Student: The target is a ribosomal subunit interface protein from Katanobacteria, possibly one domain of it: MPLQVTSDNMEVTPSMKALAEDKLSKILNKLTDTPGDLINTRVVLNKGDGEGTFDTKIELSIAGKMIVGEDTDFTLESSLIKAVEDALRQYEKMKSKRTKEEWEGRRKMKMLELT

The starting binder is a nanobody: QVQLVQSGGGLVQAGGSLRLSCAASVRSFILINMGWYRQAPGKQRELVADIFDGGSTVYADSGKGRFTISRDNAKNTVYLQMNRLKPEDTAVYYCHAEVWGDIQERAWGQGTQVTVSS

Structure prediction before any mutation:
Amino acid sequence: MPLQVTSDNMEVTPSMKALAEDKLSKILNKLTDTPGDLINTRVVLNKGDGEGTFDTKIELSIAGKMIVGEDTDFTLESSLIKAVEDALRQYEKMKSKRTKEEWEGRRKMKMLELT
Amino acid sequence: QVQLVQSGGGLVQAGGSLRLSCAASVRSFILINMGWYRQAPGKQRELVADIFDGGSTVYADSGKGRFTISRDNAKNTVYLQMNRLKPEDTAVYYCHAEVWGDIQERAWGQGTQVTVSS
């Protein structure tokens, strides 16, 4: 699975890439209903504007739908962990909405059949 | 400027253990990560292990399960415990630190030879 790790204001080191890969495995383990070739992940690791802060942004493209998780903290790894948690929240929200729409669609089809 | 002083290393028989140490100078800067790279003759320098400021660790596959990185924050020192050493682990080991001062800065230790005999 391709994972792109970039920065607007830092050089991304092998250790930072390894860290991002490790933390993103939590999201990837939850994407069992999507073929891997339909999943693209981009991580942006930036030094933040606040003194001593780091910003992480995660862009997850899943079968043409985009999820963005992002956060800021006083360490690179904590900003990354929090951004992963934010992306997971957005993914679960999207998944719950799809399930509700599928239930409503099946119910509507059943009602049409009975009439 | 961050300065890194390494200690440890040397010659050990296969299956043995070594502990490498790296102490960082005290400076007004933000530590991102600190750890170890290695370079065997004729090969490129490669990541071995790093520890990030918040405590997360990363390991290259070659040493995973055998090597442990740890940190003593009071001494600004990181340690690499290398167990069950193999001849393939023979290399010069370099301490590395990534920091943010006014700009992103990298520091390297002087290097220490680790030689694993069969």
């Amino acid at each position: 699975m391709p994972l792109q790790v970039t920065s607007d204001n830092m050089e991304v080191t092998p250790s930072m890439k390894a860290l991002a890969e490790d933390k993103l495995s939590k999201i990837l383990n939850k994407l069992t209903d999507t073929p891997g070739d339909l999943i693209n992940t981009r991580v942006v690791l930036n030094k933040g504007d606040g003194e001593g802060t780091f910003d992480t942004k995660i862009e997850l493209s899943i079968a043409g739908k985009m999820i963005v998780g992002e956060d800021t903290d006083f360490t690179l790894e904590s900003s990354l962990i929090k951004a992963v948690e934010d992306a997971l929240r957005q993914y679960e929200k999207m998944k719950s909405k799809r399930t509700k729409e599928e239930w409503e669609g099946r119910r509507k089809m059943k009602m049409l059949e009975l009439t | 400027q961050v300065q890194l002083v390494q200690s440890g290393g040397g010659l050990v028989q296969a299956g043995g253990s070594l502990r490498l140490s790296c102490a960082a100078s005290v400076r007004s800067f933000i530590l991102i990560n600190m750890g170890w790279y290695r370079q065997a003759p004729g090969k490129q320098r490669e990541l071995v292990a790093d520890i990030f400021d918040g405590g997360s660790t990363v390991y290259a596959d070659s040493g995973k399960g055998r090597f442990t990185i740890s940190r003593d924050n009071a001494k600004n020192t990181v340690y690499l415990q290398m167990n069950r050493l193999k001849p393939e682990d023979t290399a010069v080991y370099y301490c590395h630190a990534e920091v943010w001062g006014d700009i992103q800065e990298r520091a390297w230790g002087q290097g220490t030879q680790v030689t694993v005999s069969s």

How does it sit?

Tutor: Numbering each chain sequentially, the binder's CDR2 lies against the target's helices around Ser15, Leu19 and Glu77. CDR1 meets target Met16, Phe54 and Leu76, while CDR3 reaches target Met10, Glu11 and Lys47. Every structure and binding outcome here is computed, not measured. Replacements are always in the binder, and each design is built on and compared with the best so far, the template.

Student: Binder Phe52 rests against target Ser15, Met16, Leu19 and Glu77, Ser56 hydrogen-bonds to target Lys23 and Glu77, and Trp100 lies against target Met10 and Lys47. What's the verdict on F52N, S56W and W100K?

Tutor: Unfavorable: far weaker predicted binding. No reliable pose emerges. Losing two aromatic rings while crowding a polar site could explain it.

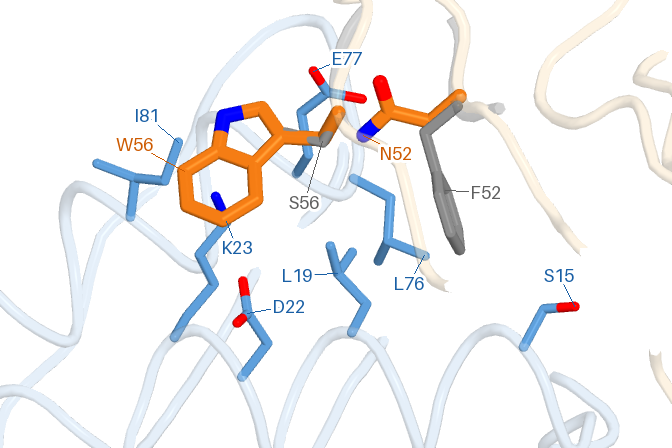
F52N and S56W laid onto the earlier pose near target Leu19, Lys23 and Glu77, with old side chains gray, new ones orange and target residues blue. Dashes in these pictures mark polar contacts in a single prediction; the text counts only contacts that most of the models share.

Student: In CDR1, Ile32 touches target Met16, Phe54 and Leu76. Does I32V raise, lower or preserve binding?

Tutor: It is predicted to preserve it, and the template stays. Valine keeps only Leu76, but changes elsewhere, including a hydrogen bond from binder Tyr37 to target Ser15, may compensate.

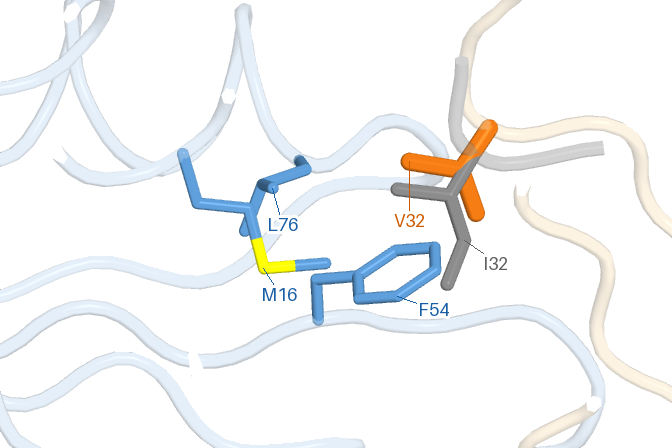
I32V beside target Met16, Phe54 and Leu76.

Student: Val58 in CDR2 covers target Ser15, Ala18 and Leu19. Would V58D help or hurt, paired with W100H at the Met10 and Lys47 contact?

Tutor: Hurt, badly, the prediction says, leaving no dependable pose. A charge against a largely nonpolar patch and a smaller ring are both plausible costs.

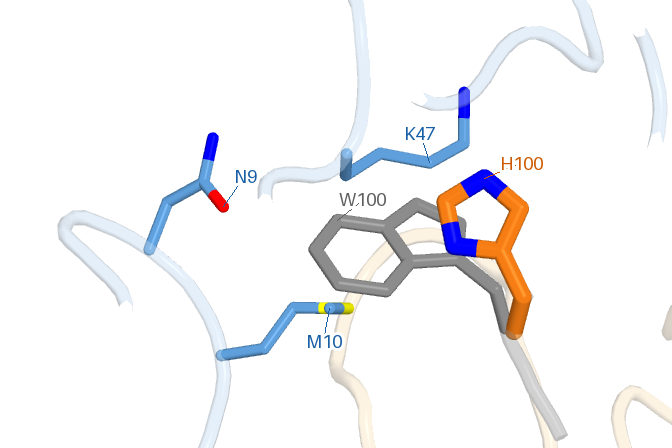
W100H laid onto the earlier pose near target Asn9, Met10 and Lys47.

Student: Thr57 in CDR2 has no lasting target contact. I need a binder at least as good as the template. Does T57A clear that bar?

Tutor: Yes, it is predicted to surpass it and becomes the template. Alanine makes no steady contact either, so the contacts don't explain the gain.

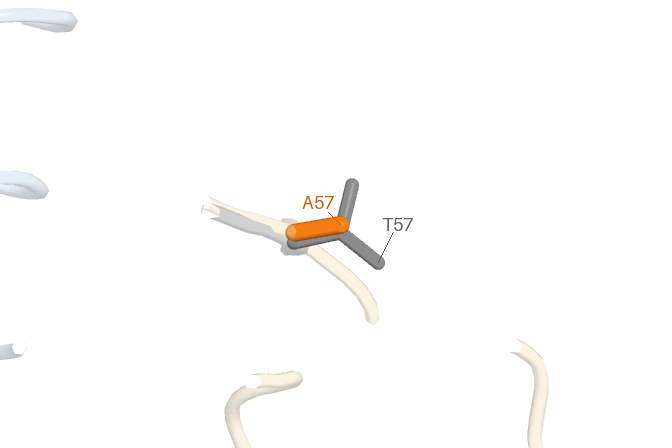
T57A, with no target residue close enough to draw.

Student: What's the verdict on F52L alone, where the ring meets target Ser15, Met16, Leu19 and Glu77?

Tutor: Much weaker predicted binding, with no trustworthy pose. Leucine is hydrophobic too, so the ring's size and flat shape probably matter.

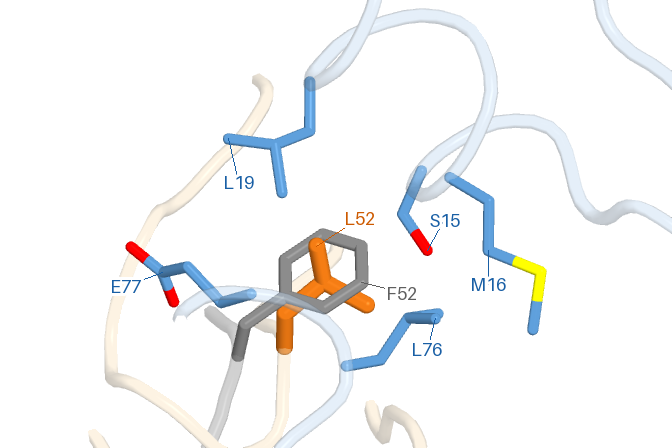
F52L among target Ser15, Met16, Leu19 and Glu77.

Student: Ser56 bonds to target Lys23 and Glu77, and Arg106 in CDR3 starts out salt-bridged to target Glu11. Do S56D and R106I raise, lower or preserve binding?

Tutor: They lower it sharply in the prediction. Asp56 forms a salt bridge with Lys23 but loses the bonds to Glu77, which may repel it. Ile106 only grazes target Glu11 and Thr13. New hydrogen bonds elsewhere don't rescue the design.

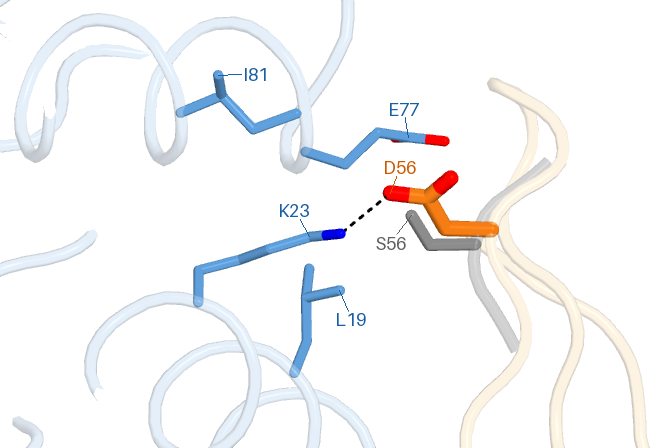
S56D near target Lys23 and Glu77.

Student: Asp53 in CDR2 brushes target Thr75 and Glu77, and Glu98 in CDR3 rests on target Thr13. Would D53T with E98I help or hurt?

Tutor: Help, as modelled, and both enter the template. The contacts stay much the same. Removing a negative charge near Glu77, or putting a nonpolar side chain against Thr13, could be responsible.

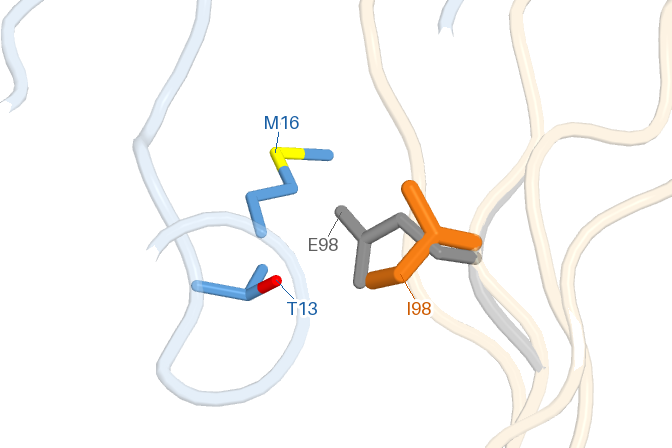
E98I beside target Thr13 and Met16.

Student: In CDR3, Trp100 contacts target Met10 and Lys47, Gln104 touches Met10 and bonds to Glu11's backbone, and Arg106 now only skims Glu11 and Thr13. Does a design with W100Q, Q104I and R106N match the template?

Tutor: No, it is predicted to fall far short. All three new residues make only faint contact, and the backbone bond disappears, suggesting that the loop loses its hold.

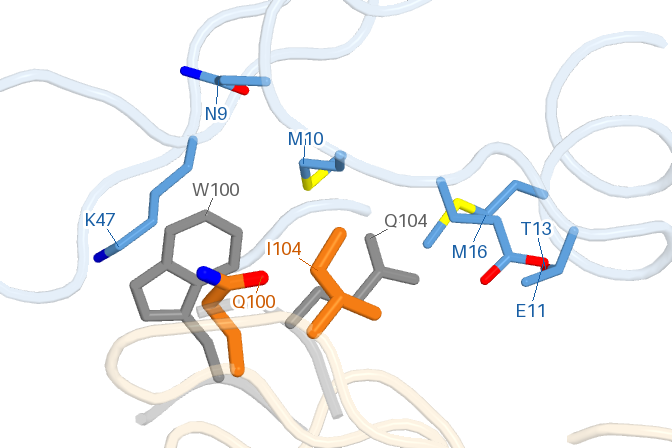
Q104I and W100Q near target Met10, Glu11 and Lys47.

Student: Asn33 in CDR1 lightly touches target Ser15 and Met16, which binder Phe52 also covers. What's the verdict on N33L with F52P?

Tutor: Strongly unfavorable for predicted binding, with no settled pose. Proline removes the ring and constrains the backbone, which may be enough, though Leu33's share is unknown.

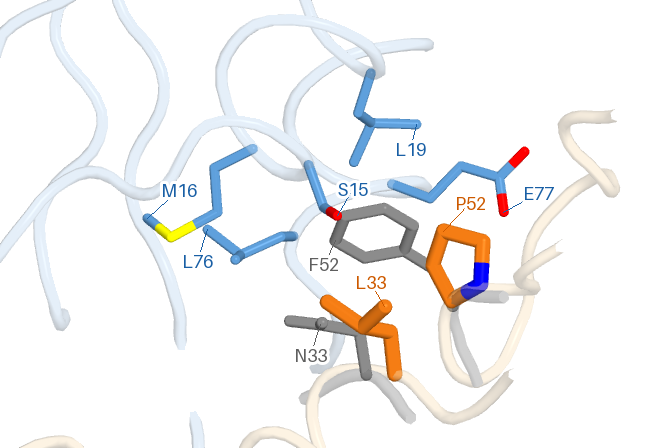
F52P and N33L near target Ser15, Met16 and Leu19.

Student: Binder Gly54 in CDR2 makes a backbone hydrogen bond to target Glu77. Does G54V raise, lower or preserve binding?

Tutor: It lowers predicted binding. Valine keeps the bond and adds contact with Glu77, but binder Leu47 leaves target Pro14 and binder Gln104 leaves target Met10. The pose may shift to accommodate it.

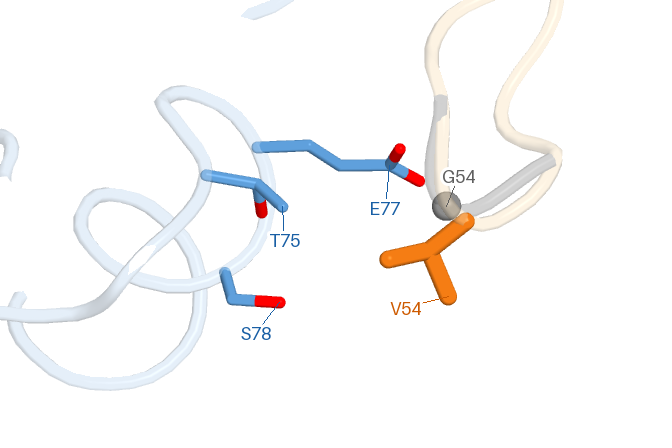
G54V beside target Thr75, Glu77 and Ser78.

Student: Asp50 in CDR2 hydrogen-bonds to target Ser15, while Arg106 skims target Glu11 and Thr13. Would D50T with R106P help or hurt?

Tutor: Hurt greatly, by prediction, and the pose becomes uncertain. Threonine may not reach Ser15, or proline may distort CDR3.

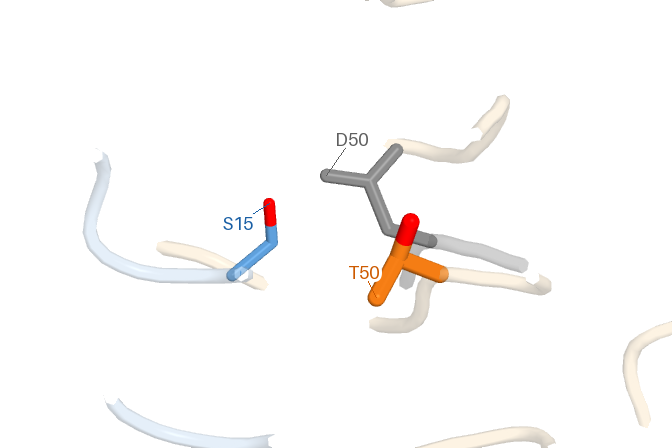
D50T beside target Ser15.

Student: Ile32 now touches target Phe54 and Leu76, Thr53 brushes target Thr75 and Glu77, and Trp100 meets target Met10 and Lys47. Do I32L, T53Y and W100N clear the template's bar?

Tutor: No, predicted binding falls far below it, without a reliable pose. Losing tryptophan's broad surface is one possible cause, but three simultaneous replacements obscure the answer.

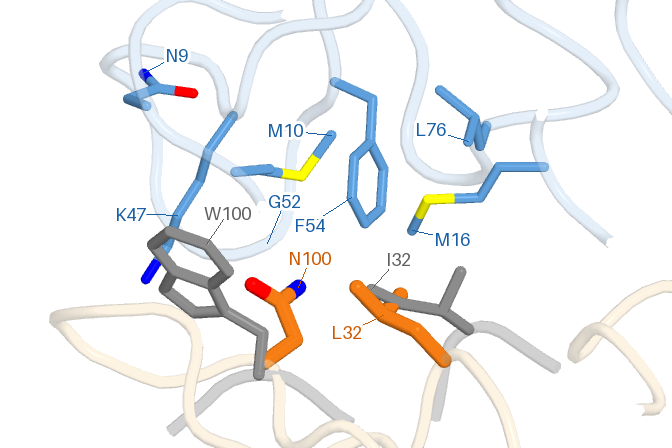
W100N and I32L near target Met10, Lys47, Phe54 and Leu76.

Student: What's the verdict on W100I and Q104H, where both old residues touch target Met10 and Gln104 bonds to target Glu11's backbone?

Tutor: Far weaker binding is expected. Ile100 keeps target Lys47 and His104 touches Glu11, but neither holds Met10 and the backbone bond is gone. Those losses probably matter.

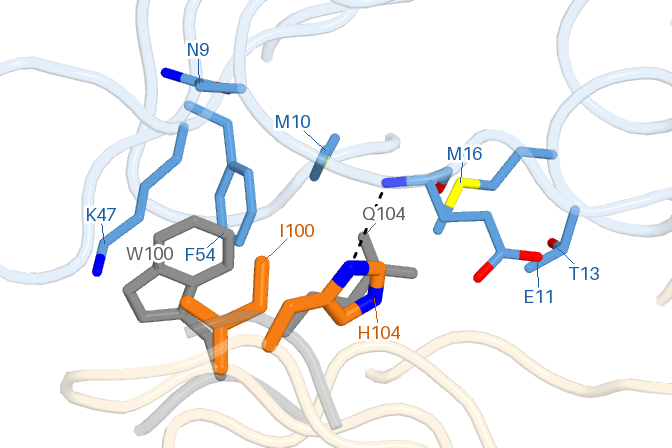
Q104H and W100I near target Met10, Glu11 and Lys47.

Student: Asn33 brushes target Ser15 and Met16, binder Gly54 bonds to target Glu77, and Val58 covers target Ser15, Ala18 and Leu19. Do N33D, G54V and V58I raise, lower or preserve binding?

Tutor: They lower it steeply in the prediction, and no credible pose results. A partly buried charge near Met16 might be costly, but it isn't isolated.

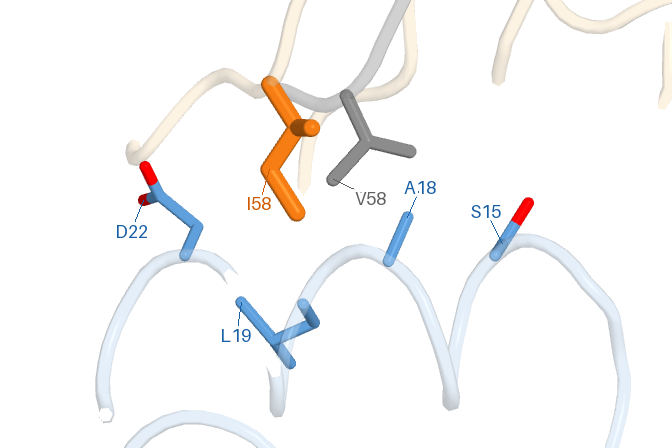
V58I beside target Ser15, Ala18 and Leu19.

Student: Gly55 in CDR2 also makes a backbone bond to target Glu77. Would G55H help or hurt?

Tutor: Neither, really, as predicted, so the template stays. Histidine only grazes Glu77, suggesting that this particular bond is dispensable.

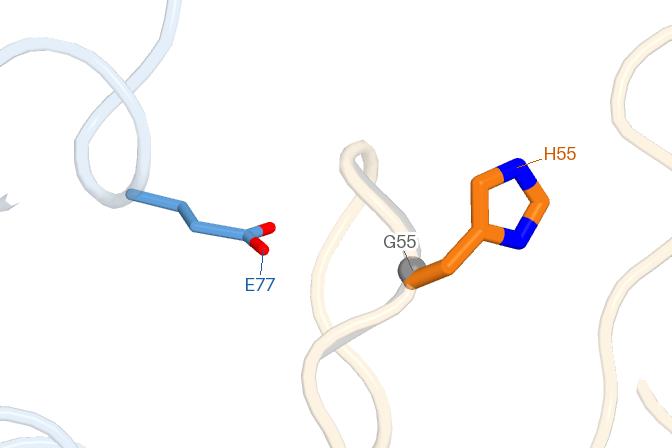
G55H beside target Glu77.

Student: Is I32L alone, at the contact with target Phe54 and Leu76, at least as good as the template?

Tutor: No, it is predicted to fall short. Leucine makes no steady contact, and binder Ile30, Gly55 and Gln104 each lose one. Since valine is tolerated, branching close to the backbone may suit this spot.

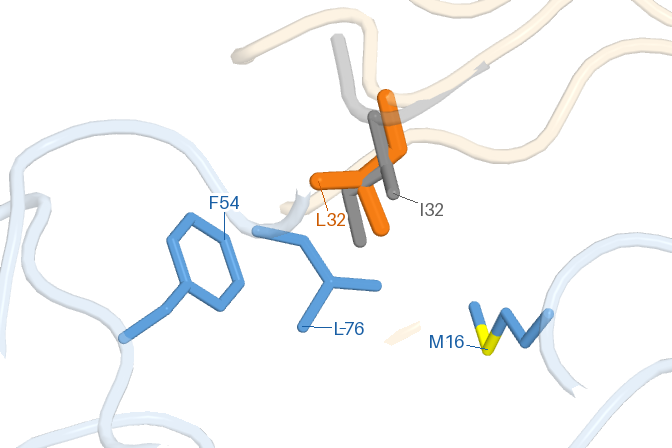
I32L near target Met16, Phe54 and Leu76.

Student: Binder Gly54 bonds to target Glu77, Val58 covers target Ser15, Ala18 and Leu19, and Ile98 rests on target Thr13. What's the verdict on G54V, V58I and I98L?

Tutor: Favorable: stronger predicted binding, and all three join the template. Val54 keeps its bond and nestles against target Glu77 and Ser78, Ile58 covers the same patch, and Leu98 grazes target Thr13 and Met16. Binder Thr53 gains hydrogen bonds to target Thr75 and Glu77, though binder Leu47 and Ser56 lose some contact. CDR2 may seat better. G54V alone is unfavorable, so its effect seems to depend on its partners.

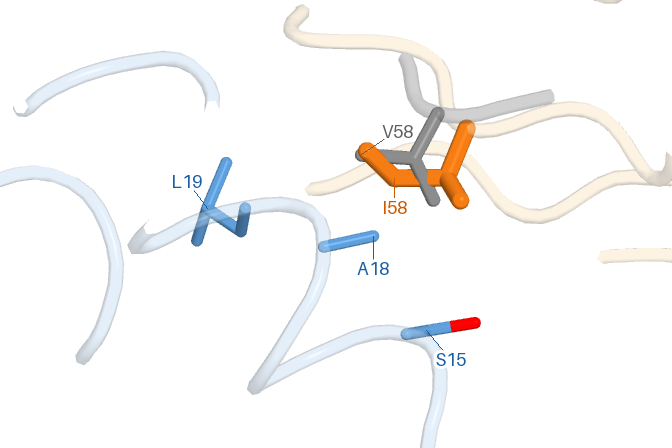
V58I beside target Ser15, Ala18 and Leu19.

Student: Phe52 still meets target Ser15, Met16, Leu19 and Glu77. Does F52G raise, lower or preserve binding?

Tutor: It lowers predicted binding drastically, with no dependable pose. Removing the side chain probably leaves a hollow in the interface.

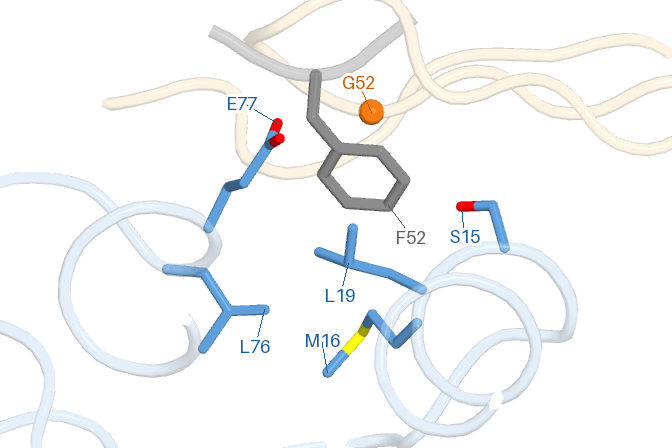
F52G among target Ser15, Met16, Leu19 and Glu77.

Student: Binder Phe52 and Ile58 share target Ser15 and Leu19, and Val54 lies against target Glu77 and Ser78. Would F52L, V54K and I58T help or hurt?

Tutor: Hurt severely, the prediction says, and the pose is unresolved. Lysine might seem to suit Glu77, but F52L is already damaging alone and could mask any benefit.

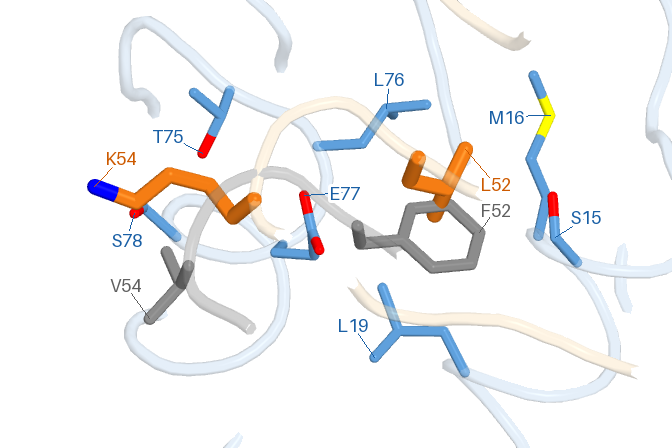
F52L and V54K near target Leu19, Glu77 and Ser78.

Student: Which design is best overall?

Tutor: The one carrying D53T, G54V, T57A, V58I and E98L. It has a confidently modelled interface and far better predicted binding than the start: QVQLVQSGGGLVQAGGSLRLSCAASVRSFILINMGWYRQAPGKQRELVADIFTVGSAIYADSGKGRFTISRDNAKNTVYLQMNRLKPEDTAVYYCHALVWGDIQERAWGQGTQVTVSS

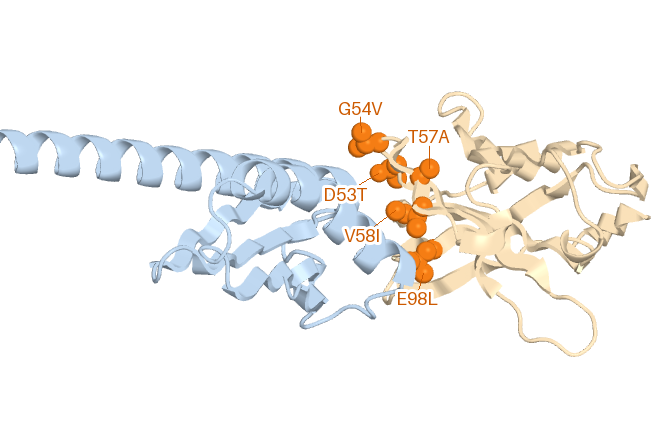
The final complex, with the target pale blue, the binder pale orange and side chains differing from the start as orange spheres.

Student: So what does this target want from a binder?

Tutor: The predictions favor phenylalanine at binder position 52 against target Met16 and Leu19, with a branched hydrophobe at 58 beside it. They favor hydrogen bonds from binder Asp50 to target Ser15, Thr53 to target Thr75 and Glu77, and Ser56 to target Lys23 and Glu77. Isoleucine or valine suits binder position 32, and alanine suits 57. Valine at 54 is favored only alongside Ile58 and Leu98.

In CDR3, they favor a nonpolar residue at 98, with Trp100 and Gln104 holding target Met10, Glu11 and Lys47, though these are only ever changed in combinations. They argue most clearly against shrinking binder Phe52 or putting leucine at 32, and more tentatively against replacing Trp100 or adding acidic side chains at 33, 56 or 58.